# Shaping a nanobody for a bacterial HIT protein

The target is a bacterial HIT (histidine triad) domain-containing protein. The site considered here combines helix and loop residues near its N-terminus with nearby strands and loops.

Target sequence: MNDCPFCWIAAGHLSAHHVLQDEHTLAFLDIRPATPGHTLVIPRTHARDLWDITQERHGQVAAMVHRVAALLKAALAPEGLNVRHNTGRAAGQDVPHYHVHVVPRRTGDGLRPGWTPPPAPPQELEQVLARITQAR

Starting nanobody: QVQLQESGGGLVQAGGSLRLSCAASGSISSFDFMGWYRQAPGKEREFVAAIFRSGKTNYRDSVKGRFTISRDNAKNTVYLQMNSLKPEDTAVYYCAASIVRGYIITTYWGQGTQVTVSS

This is the structural model for those sequences.
Amino acid sequence: MNDCPFCWIAAGHLSAHHVLQDEHTLAFLDIRPATPGHTLVIPRTHARDLWDITQERHGQVAAMVHRVAALLKAALAPEGLNVRHNTGRAAGQDVPHYHVHVVPRRTGDGLRPGWTPPPAPPQELEQVLARITQAR
Amino acid sequence: QVQLQESGGGLVQAGGSLRLSCAASGSISSFDFMGWYRQAPGKEREFVAAIFRSGKTNYRDSVKGRFTISRDNAKNTVYLQMNSLKPEDTAVYYCAASIVRGYIITTYWGQGTQVTVSS
């Protein structure tokens, strides 16, 4: 897609700080990093989000995420990592090209921890599961 | 603030040639992308050709080998040389230019110029 900045990076039309790449995927630093080493991993072929990407290309991205995680561990010795994808505006997706965030974490890095909501009533869980099961 | 003005459209017989020009009100070297799109009646606007800041070019498959995009930075103008024109190339041709800041693309459009290819 000609108006996608990640497609332009993959084609060499925009510069990026490349971390790793292979025939199908590309990993480069986020220009607005949450922490040092915050890396984006994308398929080279355009897919808008998780619902759009093929299973094969999703798997290729996942393999590159694993390689990036190992490299970041060796290079930066983070205490942890977050691996996150957002599909849709409601989930905070900002670029409509499937991308996985790999974010190095350390105690005291200033990012908010995830939330821990209270347990749901069992009847609510059963009702939601029934709806999900019907769509299988 | 960025203004783009197309020229060079017209009526031409199939097999003929036209050269479209797109003049910018500012320096074209400031754009990450300059290109041409077209829209035929009742159809969506479609990509035709682009030239990036690096000098690399891209073409829609159906025009590759027939159309050539180029630029003249001194004249702040991008050109589309269209050879071996076919009736299906009939459309309004729009110039576009884009600036990328972070991951946000801002695109400016010209008013369009009509290209009509008669059989």
């Amino acid at each position: 897609m000609n108006d996608c900045p990640f497609c332009w990076i993959a084609a060499g039309h925009l510069s990026a700080h490349h971390v790793l790449q292979d025939e199908h995927t590309l990993a480069f630093l986020d220009i607005r990093p949450a922490t040092p080493g915050h890396t984006l991993v994308i398929p080279r072929t355009h897919a808008r989000d998780l619902w759009d990407i093929t299973q094969e290309r999703h798997g290729q991205v996942a393999a590159m995420v694993h390689r990036v995680a190992a490299l970041l561990k060796a290079a930066l010795a983070p205490e942890g990592l977050n691996v996150r994808h957002n599909t849709g505006r409601a989930a905070g997706q900002d670029v409509p090209h499937y991308h996985v965030h790999v974010v190095p974490r350390r105690t005291g890095d200033g990012l908010r921890p995830g939330w821990t909501p209270p347990p749901a009533p069992p009847q609510e869980l059963e009702q939601v599961l029934a709806r999900i099961t019907q769509a299988r | 603030q960025v203004q783009l003005q197309e020229s060079g459209g017209g009526l031409v017989q199939a097999g003929g040639s036209l050269r479209l020009s797109c003049a910018a009100s500012g320096s074209i070297s400031s754009f990450d992308f300059m290109g041409w799109y077209r829209q035929a009646p009742g159809k969506e606007r479609e990509f035709v050709a682009a030239i990036f800041r690096s000098g690399k070019t891209n073409y829609r498959d159906s025009v590759k080998g027939r159309f050539t995009i180029s630029r003249d930075n001194a004249k702040n103008t991008v050109y589309l040389q269209m050879n071996s024109l076919k009736p299906e190339d009939t459309a309004v041709y729009y110039c576009a230019a884009s600036i990328v800041r972070g991951y946000i693309i801002t695109t400016y459009w010209g008013q369009g110029t009509q290209v009509t290819v008669s059989s």

All structures and binding effects here come from computation, not measurement. Numbering runs sequentially along each chain, without an antibody scheme. Each round alters the parent, the best design so far.

## Round 1: S98R+V100I+G102I

Q: These positions lie in the binder's CDR3 loop, with unknown contacts because the starting design cannot be placed reliably. True or false: S98R+V100I+G102I binds about as well as the parent?

A: False; it is predicted to bind worse. Its placement is also uncertain, and no single substitution can be blamed.

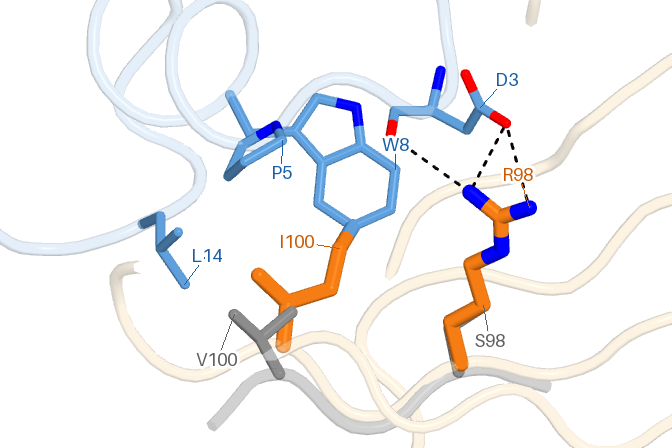
V100I and S98R with target Asp3, Pro5, Trp8 and Leu14; old side chains are gray, new ones orange and target residues blue. Each close-up shows one of several predicted models, with close polar atoms joined by dashes; a bond that most other predictions lack is treated as absent in the text.

## Round 2: G102N

Q: Binder Gly102 has no established partner. After G102N, how well does the nanobody bind?

A: Probably about as well as before, so the parent stays. Asn102 rests against target Arg32, without evident benefit.

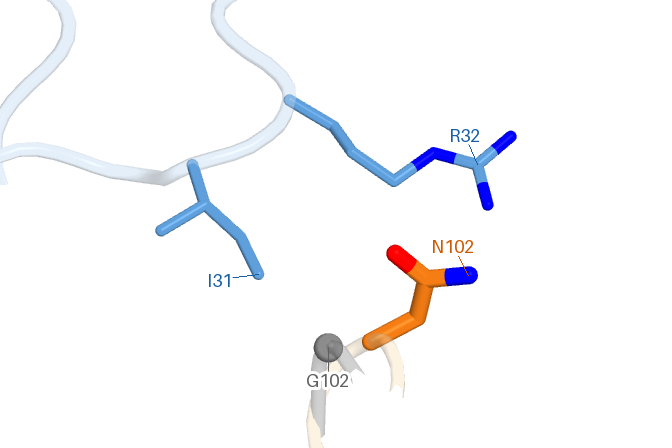
G102N with target Ile31 and Arg32.

## Round 3: Y103M

Q: The contacts of binder Tyr103, in CDR3, are unresolved. What happens to binding with Y103M?

A: It likely goes down. The aromatic ring may matter, but no dependable structure shows why.

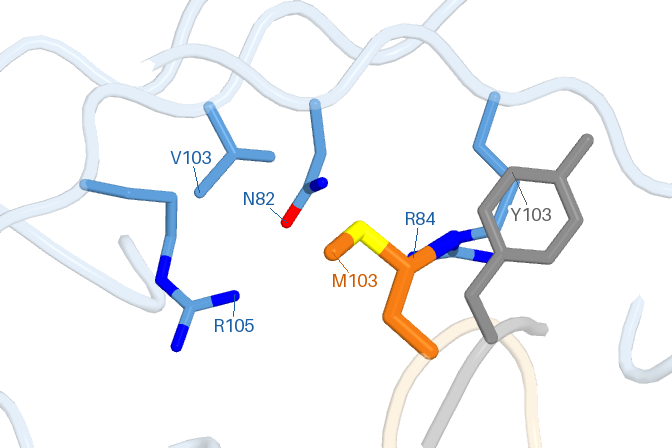
Y103M, with the old binder overlaid on the new pose, and target Asn82, Arg84, Val103 and Arg105.

## Round 4: F33Y

Q: Binder Phe33, in CDR1, also lacks known contacts. How would binding shift with F33Y?

A: It would likely weaken. The added hydroxyl may be unwelcome, though the complex remains too uncertain to tell why.

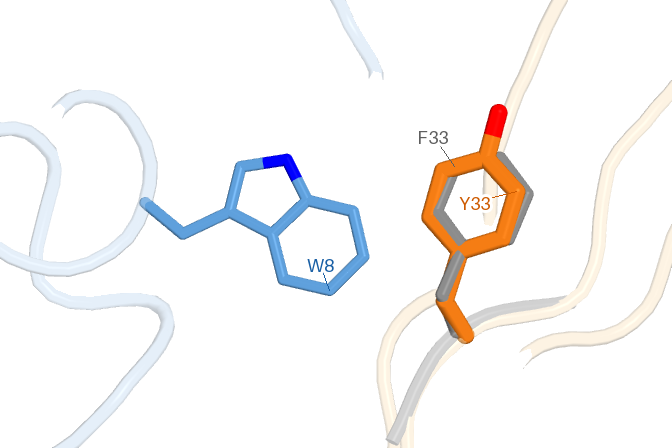
F33Y with target Trp8.

## Round 5: D32M+F52Y+Y103M

Q: These binder positions span all three CDRs, their partners still undefined. How does D32M+F52Y+Y103M affect the thermodynamic favorability of binding?

A: It is predicted to fall, again without a trustworthy placement. Y103M was unfavorable alone and may contribute.

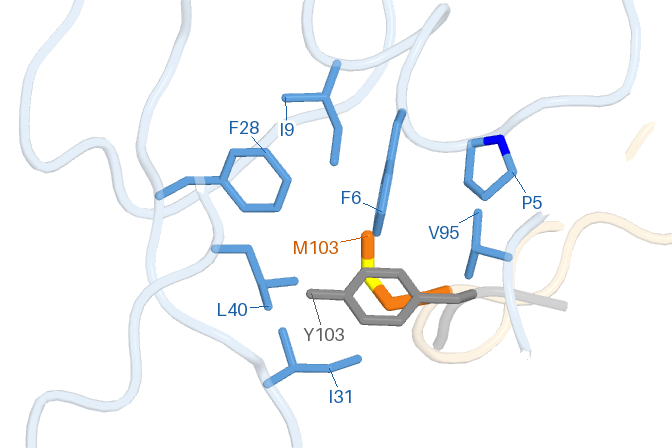
Y103M with target Phe6, Ile31, Leu40, Val95 and their neighbors.

## Round 6: N58D

Q: Binder Asn58 sits in CDR2, its contacts undetermined. Does the nanobody bind better with N58D?

A: Yes, it is predicted to, and this variant becomes the parent. The complex is now well defined, with Asp58 against target Met1. The acid might favor the positively charged N-terminus, although only packing is seen.

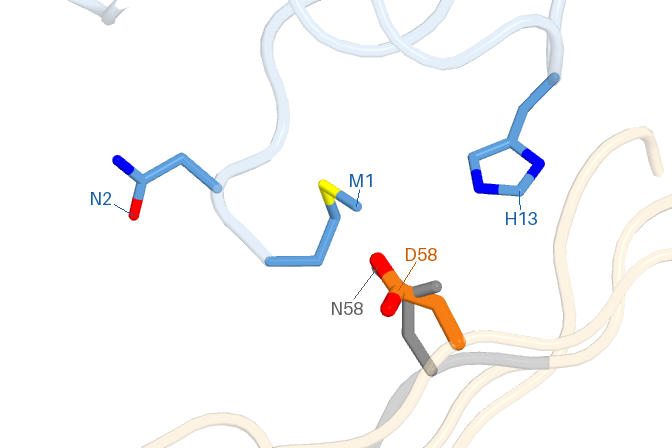
N58D with target Met1, Asn2 and His13.

## Round 7: K56Y

Q: Binder Lys56, in CDR2, leans on target His13. True or false: K56Y and the parent bind about equally?

A: False; predicted binding is far worse. The binder loses its defined position, perhaps because a rigid ring cannot fit where flexible lysine does.

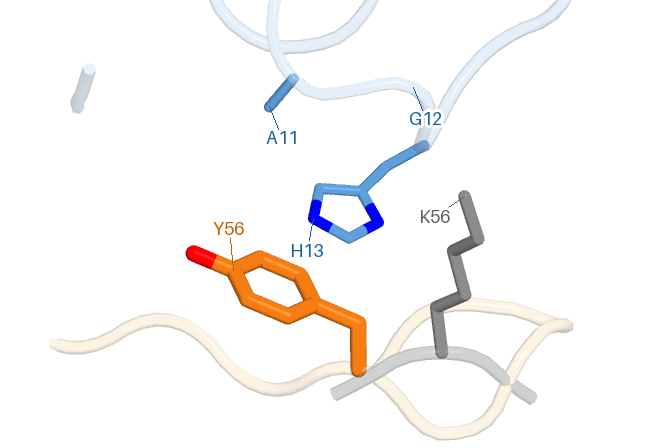
K56Y with target Ala11, Gly12 and His13.

## Round 8: G102N

Q: Binder Gly102 now grazes target Ile31. After G102N, how well does this parent bind?

A: Probably about as well as before, and glycine stays. Asn102 only brushes target Ile31 and Arg32, while binder Tyr103 loses its packing against target Leu40.

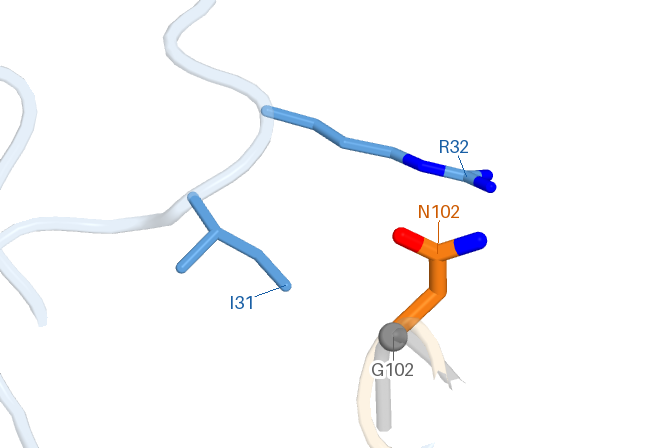
G102N with target Ile31 and Arg32.

## Round 9: G102E

Q: Starting from the same light touch of binder Gly102 on target Ile31, what happens to binding with G102E?

A: It likely goes down, and the placement becomes unreliable. An acid near target Arg32 looks attractive, but a nearby opposite charge does not guarantee a salt bridge. The contacts leave this loss unexplained.

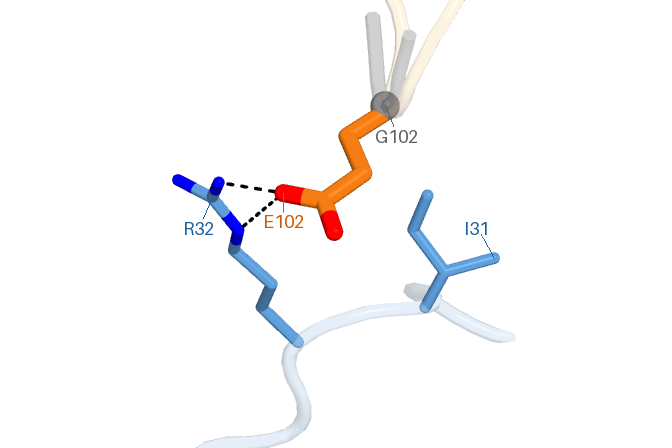
G102E with target Ile31 and Arg32.

## Round 10: F52L

Q: Binder Phe52, in CDR2, lies against target Trp8 and His13. How would binding shift with F52L?

A: It would likely weaken. The variant finds no convincing orientation, suggesting that leucine cannot replace a flat ring against these aromatic partners.

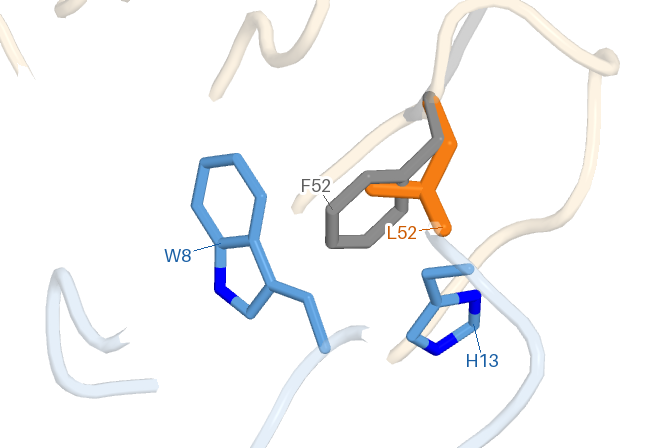
F52L, overlaid on the earlier design's pose, with target Trp8 and His13.

## Round 11: F33M

Q: Binder Phe33 packs against target Trp8. How does F33M affect the favorability of binding?

A: It rises greatly in the prediction, and F33M is carried forward. Met33 meets the same tryptophan, so the contacts alone do not explain the gain. A flexible, nonpolar chain may fit the indole better than either phenylalanine or tyrosine.

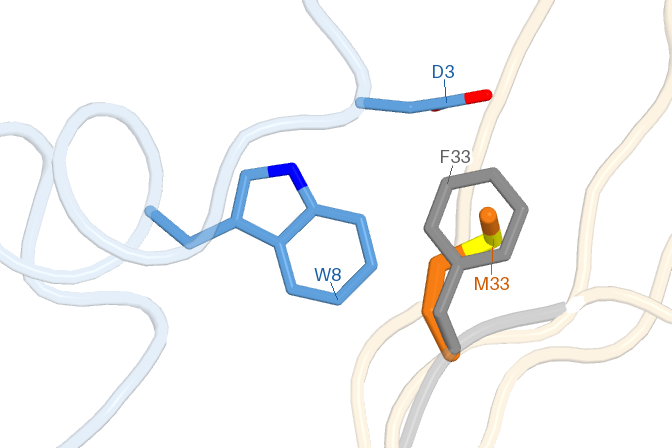
F33M with target Asp3 and Trp8.

## Round 12: G102N

Q: Binder Gly102 still skims target Ile31. Does the new parent bind better with G102N?

A: No, predicted binding is about the same, and the parent stands. Asn102 lightly touches target Ile31 and Arg32. Binder Asp32 gains contact with target Leu14 while binder Tyr103 loses target Val95, possibly an even trade.

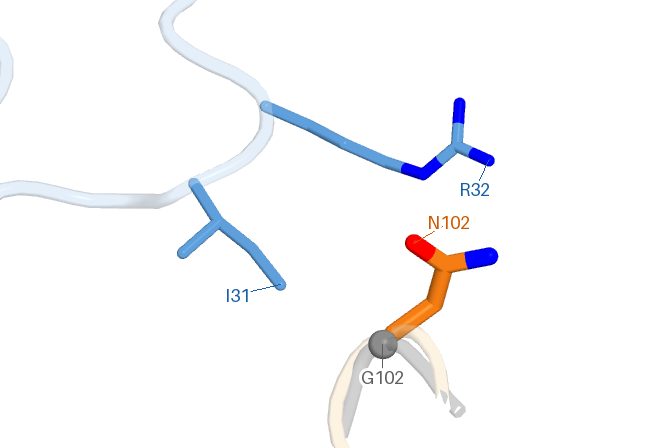
G102N with target Ile31 and Arg32.

## Round 13: F52L

Q: Binder Phe52 now contacts target Met1, Trp8 and His13. True or false: F52L and the parent bind about equally?

A: False; the variant is expected to bind worse. Leu52 keeps only target His13. Despite some new contacts elsewhere, the losses include binder Tyr37's hydrogen bond to target Asp3 and binder Phe47's packing against target Met1. The ring may help seat the whole interface.

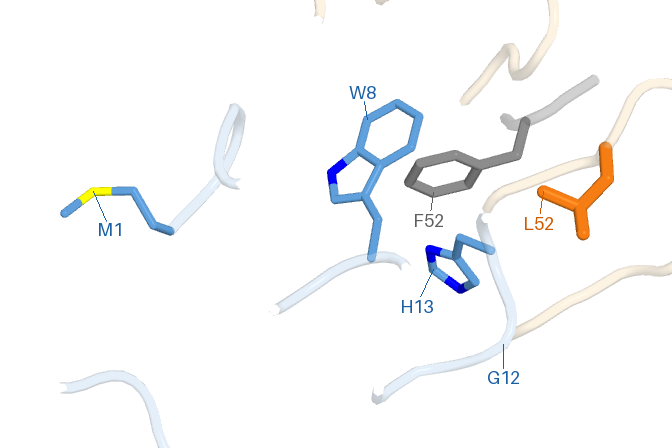
F52L with target Met1, Trp8, Gly12 and His13.

## Round 14: K56S

Q: Binder Lys56 rests against target His13. How would binding shift with K56S?

A: It would probably strengthen, and K56S joins the parent. Ser56 hydrogen-bonds to that histidine, and binder Tyr37 adds packing against target Asp3. Taken with K56Y, this suggests a spot suited to a small polar group.

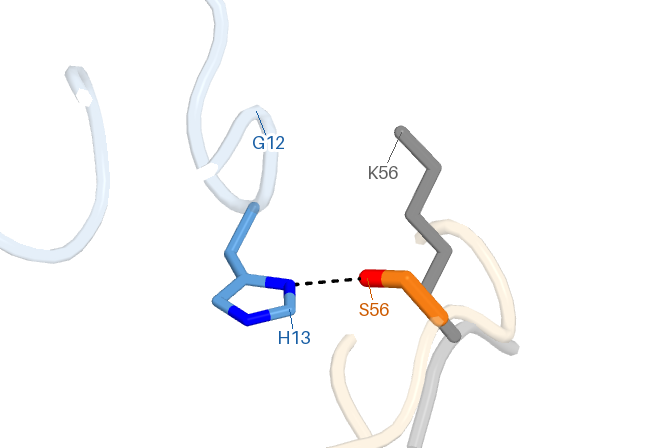
K56S with target Gly12 and His13.

## Round 15: F52Y+V100N+G102L

Q: Binder Phe52 contacts target Trp8 and His13, binder Val100 covers target Trp8 and Leu14, and binder Gly102 grazes target Ile31 and Arg32. What happens to binding with F52Y+V100N+G102L?

A: It likely drops sharply. Tyr52 keeps both partners and Leu102 packs against target Ile31, but Asn100 makes only glancing contacts. Binder Tyr37 and Phe47 lose their hold on target Asp3 and Met1. Putting polar asparagine on a hydrophobic patch may be costly, though its effect is not isolated.

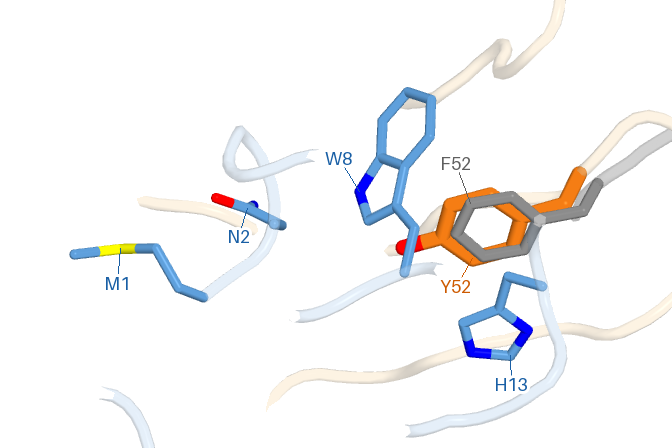
F52Y with target Met1, Asn2, Trp8 and His13.

## Round 16: F52V

Q: Binder Phe52 spans target Trp8 and His13. How would binding shift with F52V?

A: It would likely weaken greatly. Val52 reaches only the histidine, and binder Tyr37 and Ser56 lose their hydrogen bonds to the target. Like leucine, valine seems too small to bridge both rings.

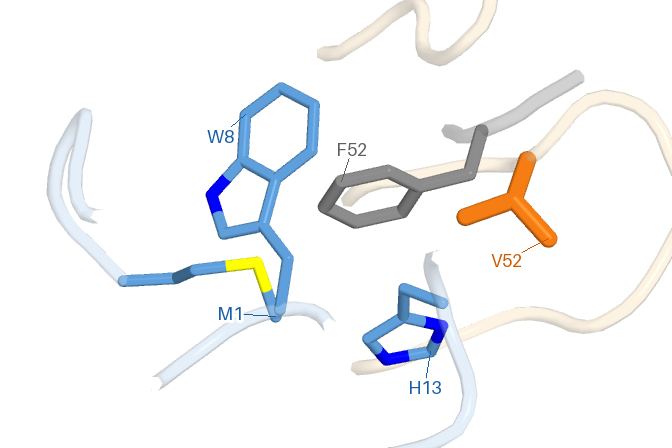
F52V with target Met1, Trp8 and His13.

## Round 17: S54V+G102N+I104R

Q: Binder Ser54, in CDR2, brushes target His13. In CDR3, Gly102 skims target Ile31 and Arg32, while binder Ile104 has no consistent partner. How does S54V+G102N+I104R affect the favorability of binding?

A: It is computed to rise, and all three substitutions are kept. Val54 packs against target His13 and Asn102 against target Arg32, while Arg104 makes no lasting contact. Binder Tyr37 loses its packing against target Asp3 but keeps the hydrogen bond. G102N alone was neutral in earlier parents, so Val54's nonpolar surface is a plausible contributor, but the credit cannot be assigned.

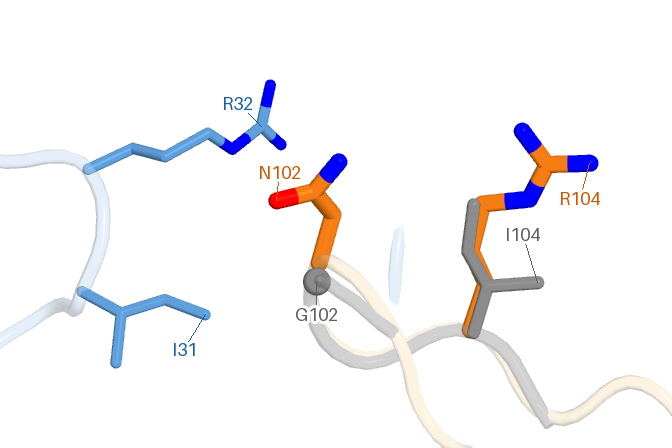
G102N and I104R with target Ile31 and Arg32.

## The resulting design

The best design carries F33M+S54V+K56S+N58D+G102N+I104R. It is predicted to bind far better than the start, through a confidently modelled interface.

Final sequence: QVQLQESGGGLVQAGGSLRLSCAASGSISSFDMMGWYRQAPGKEREFVAAIFRVGSTDYRDSVKGRFTISRDNAKNTVYLQMNSLKPEDTAVYYCAASIVRNYRITTYWGQGTQVTVSS

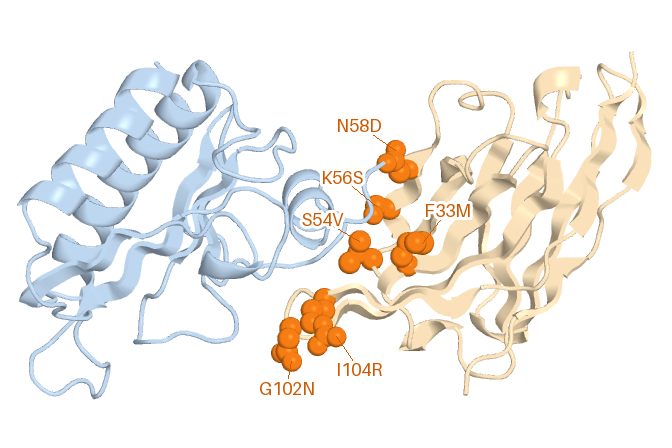
The whole final complex, with the target pale blue, the binder pale orange and side chains that differ from the start as orange spheres.

## What this target wants

The predictions favor nonpolar packing around target Trp8, supplied by binder Met33, Phe52, Val100 and Ile105. Position 33 does best with flexible methionine, whereas position 52 appears to need a ring that reaches both target Trp8 and His13. That histidine also takes a hydrogen bond from small, polar binder Ser56 and packing from binder Val54.

At the target's N-terminus, the predictions favor aspartate at binder position 58. It joins framework Phe47 against target Met1, while framework Tyr37 hydrogen-bonds to target Asp3. Binder Tyr103 also looks worth preserving: it packs against target Phe6, Ile31, Leu40 and Val95 and hydrogen-bonds to the target backbone at Leu29 and Ile31.

On the binder, the predictions disfavor smaller aliphatic residues at 52, tyrosine at 33 or 56, methionine at 103 and glutamate at 102, where glycine and asparagine both serve. Asparagine at 100 is suspect too, though it is tested only in combination.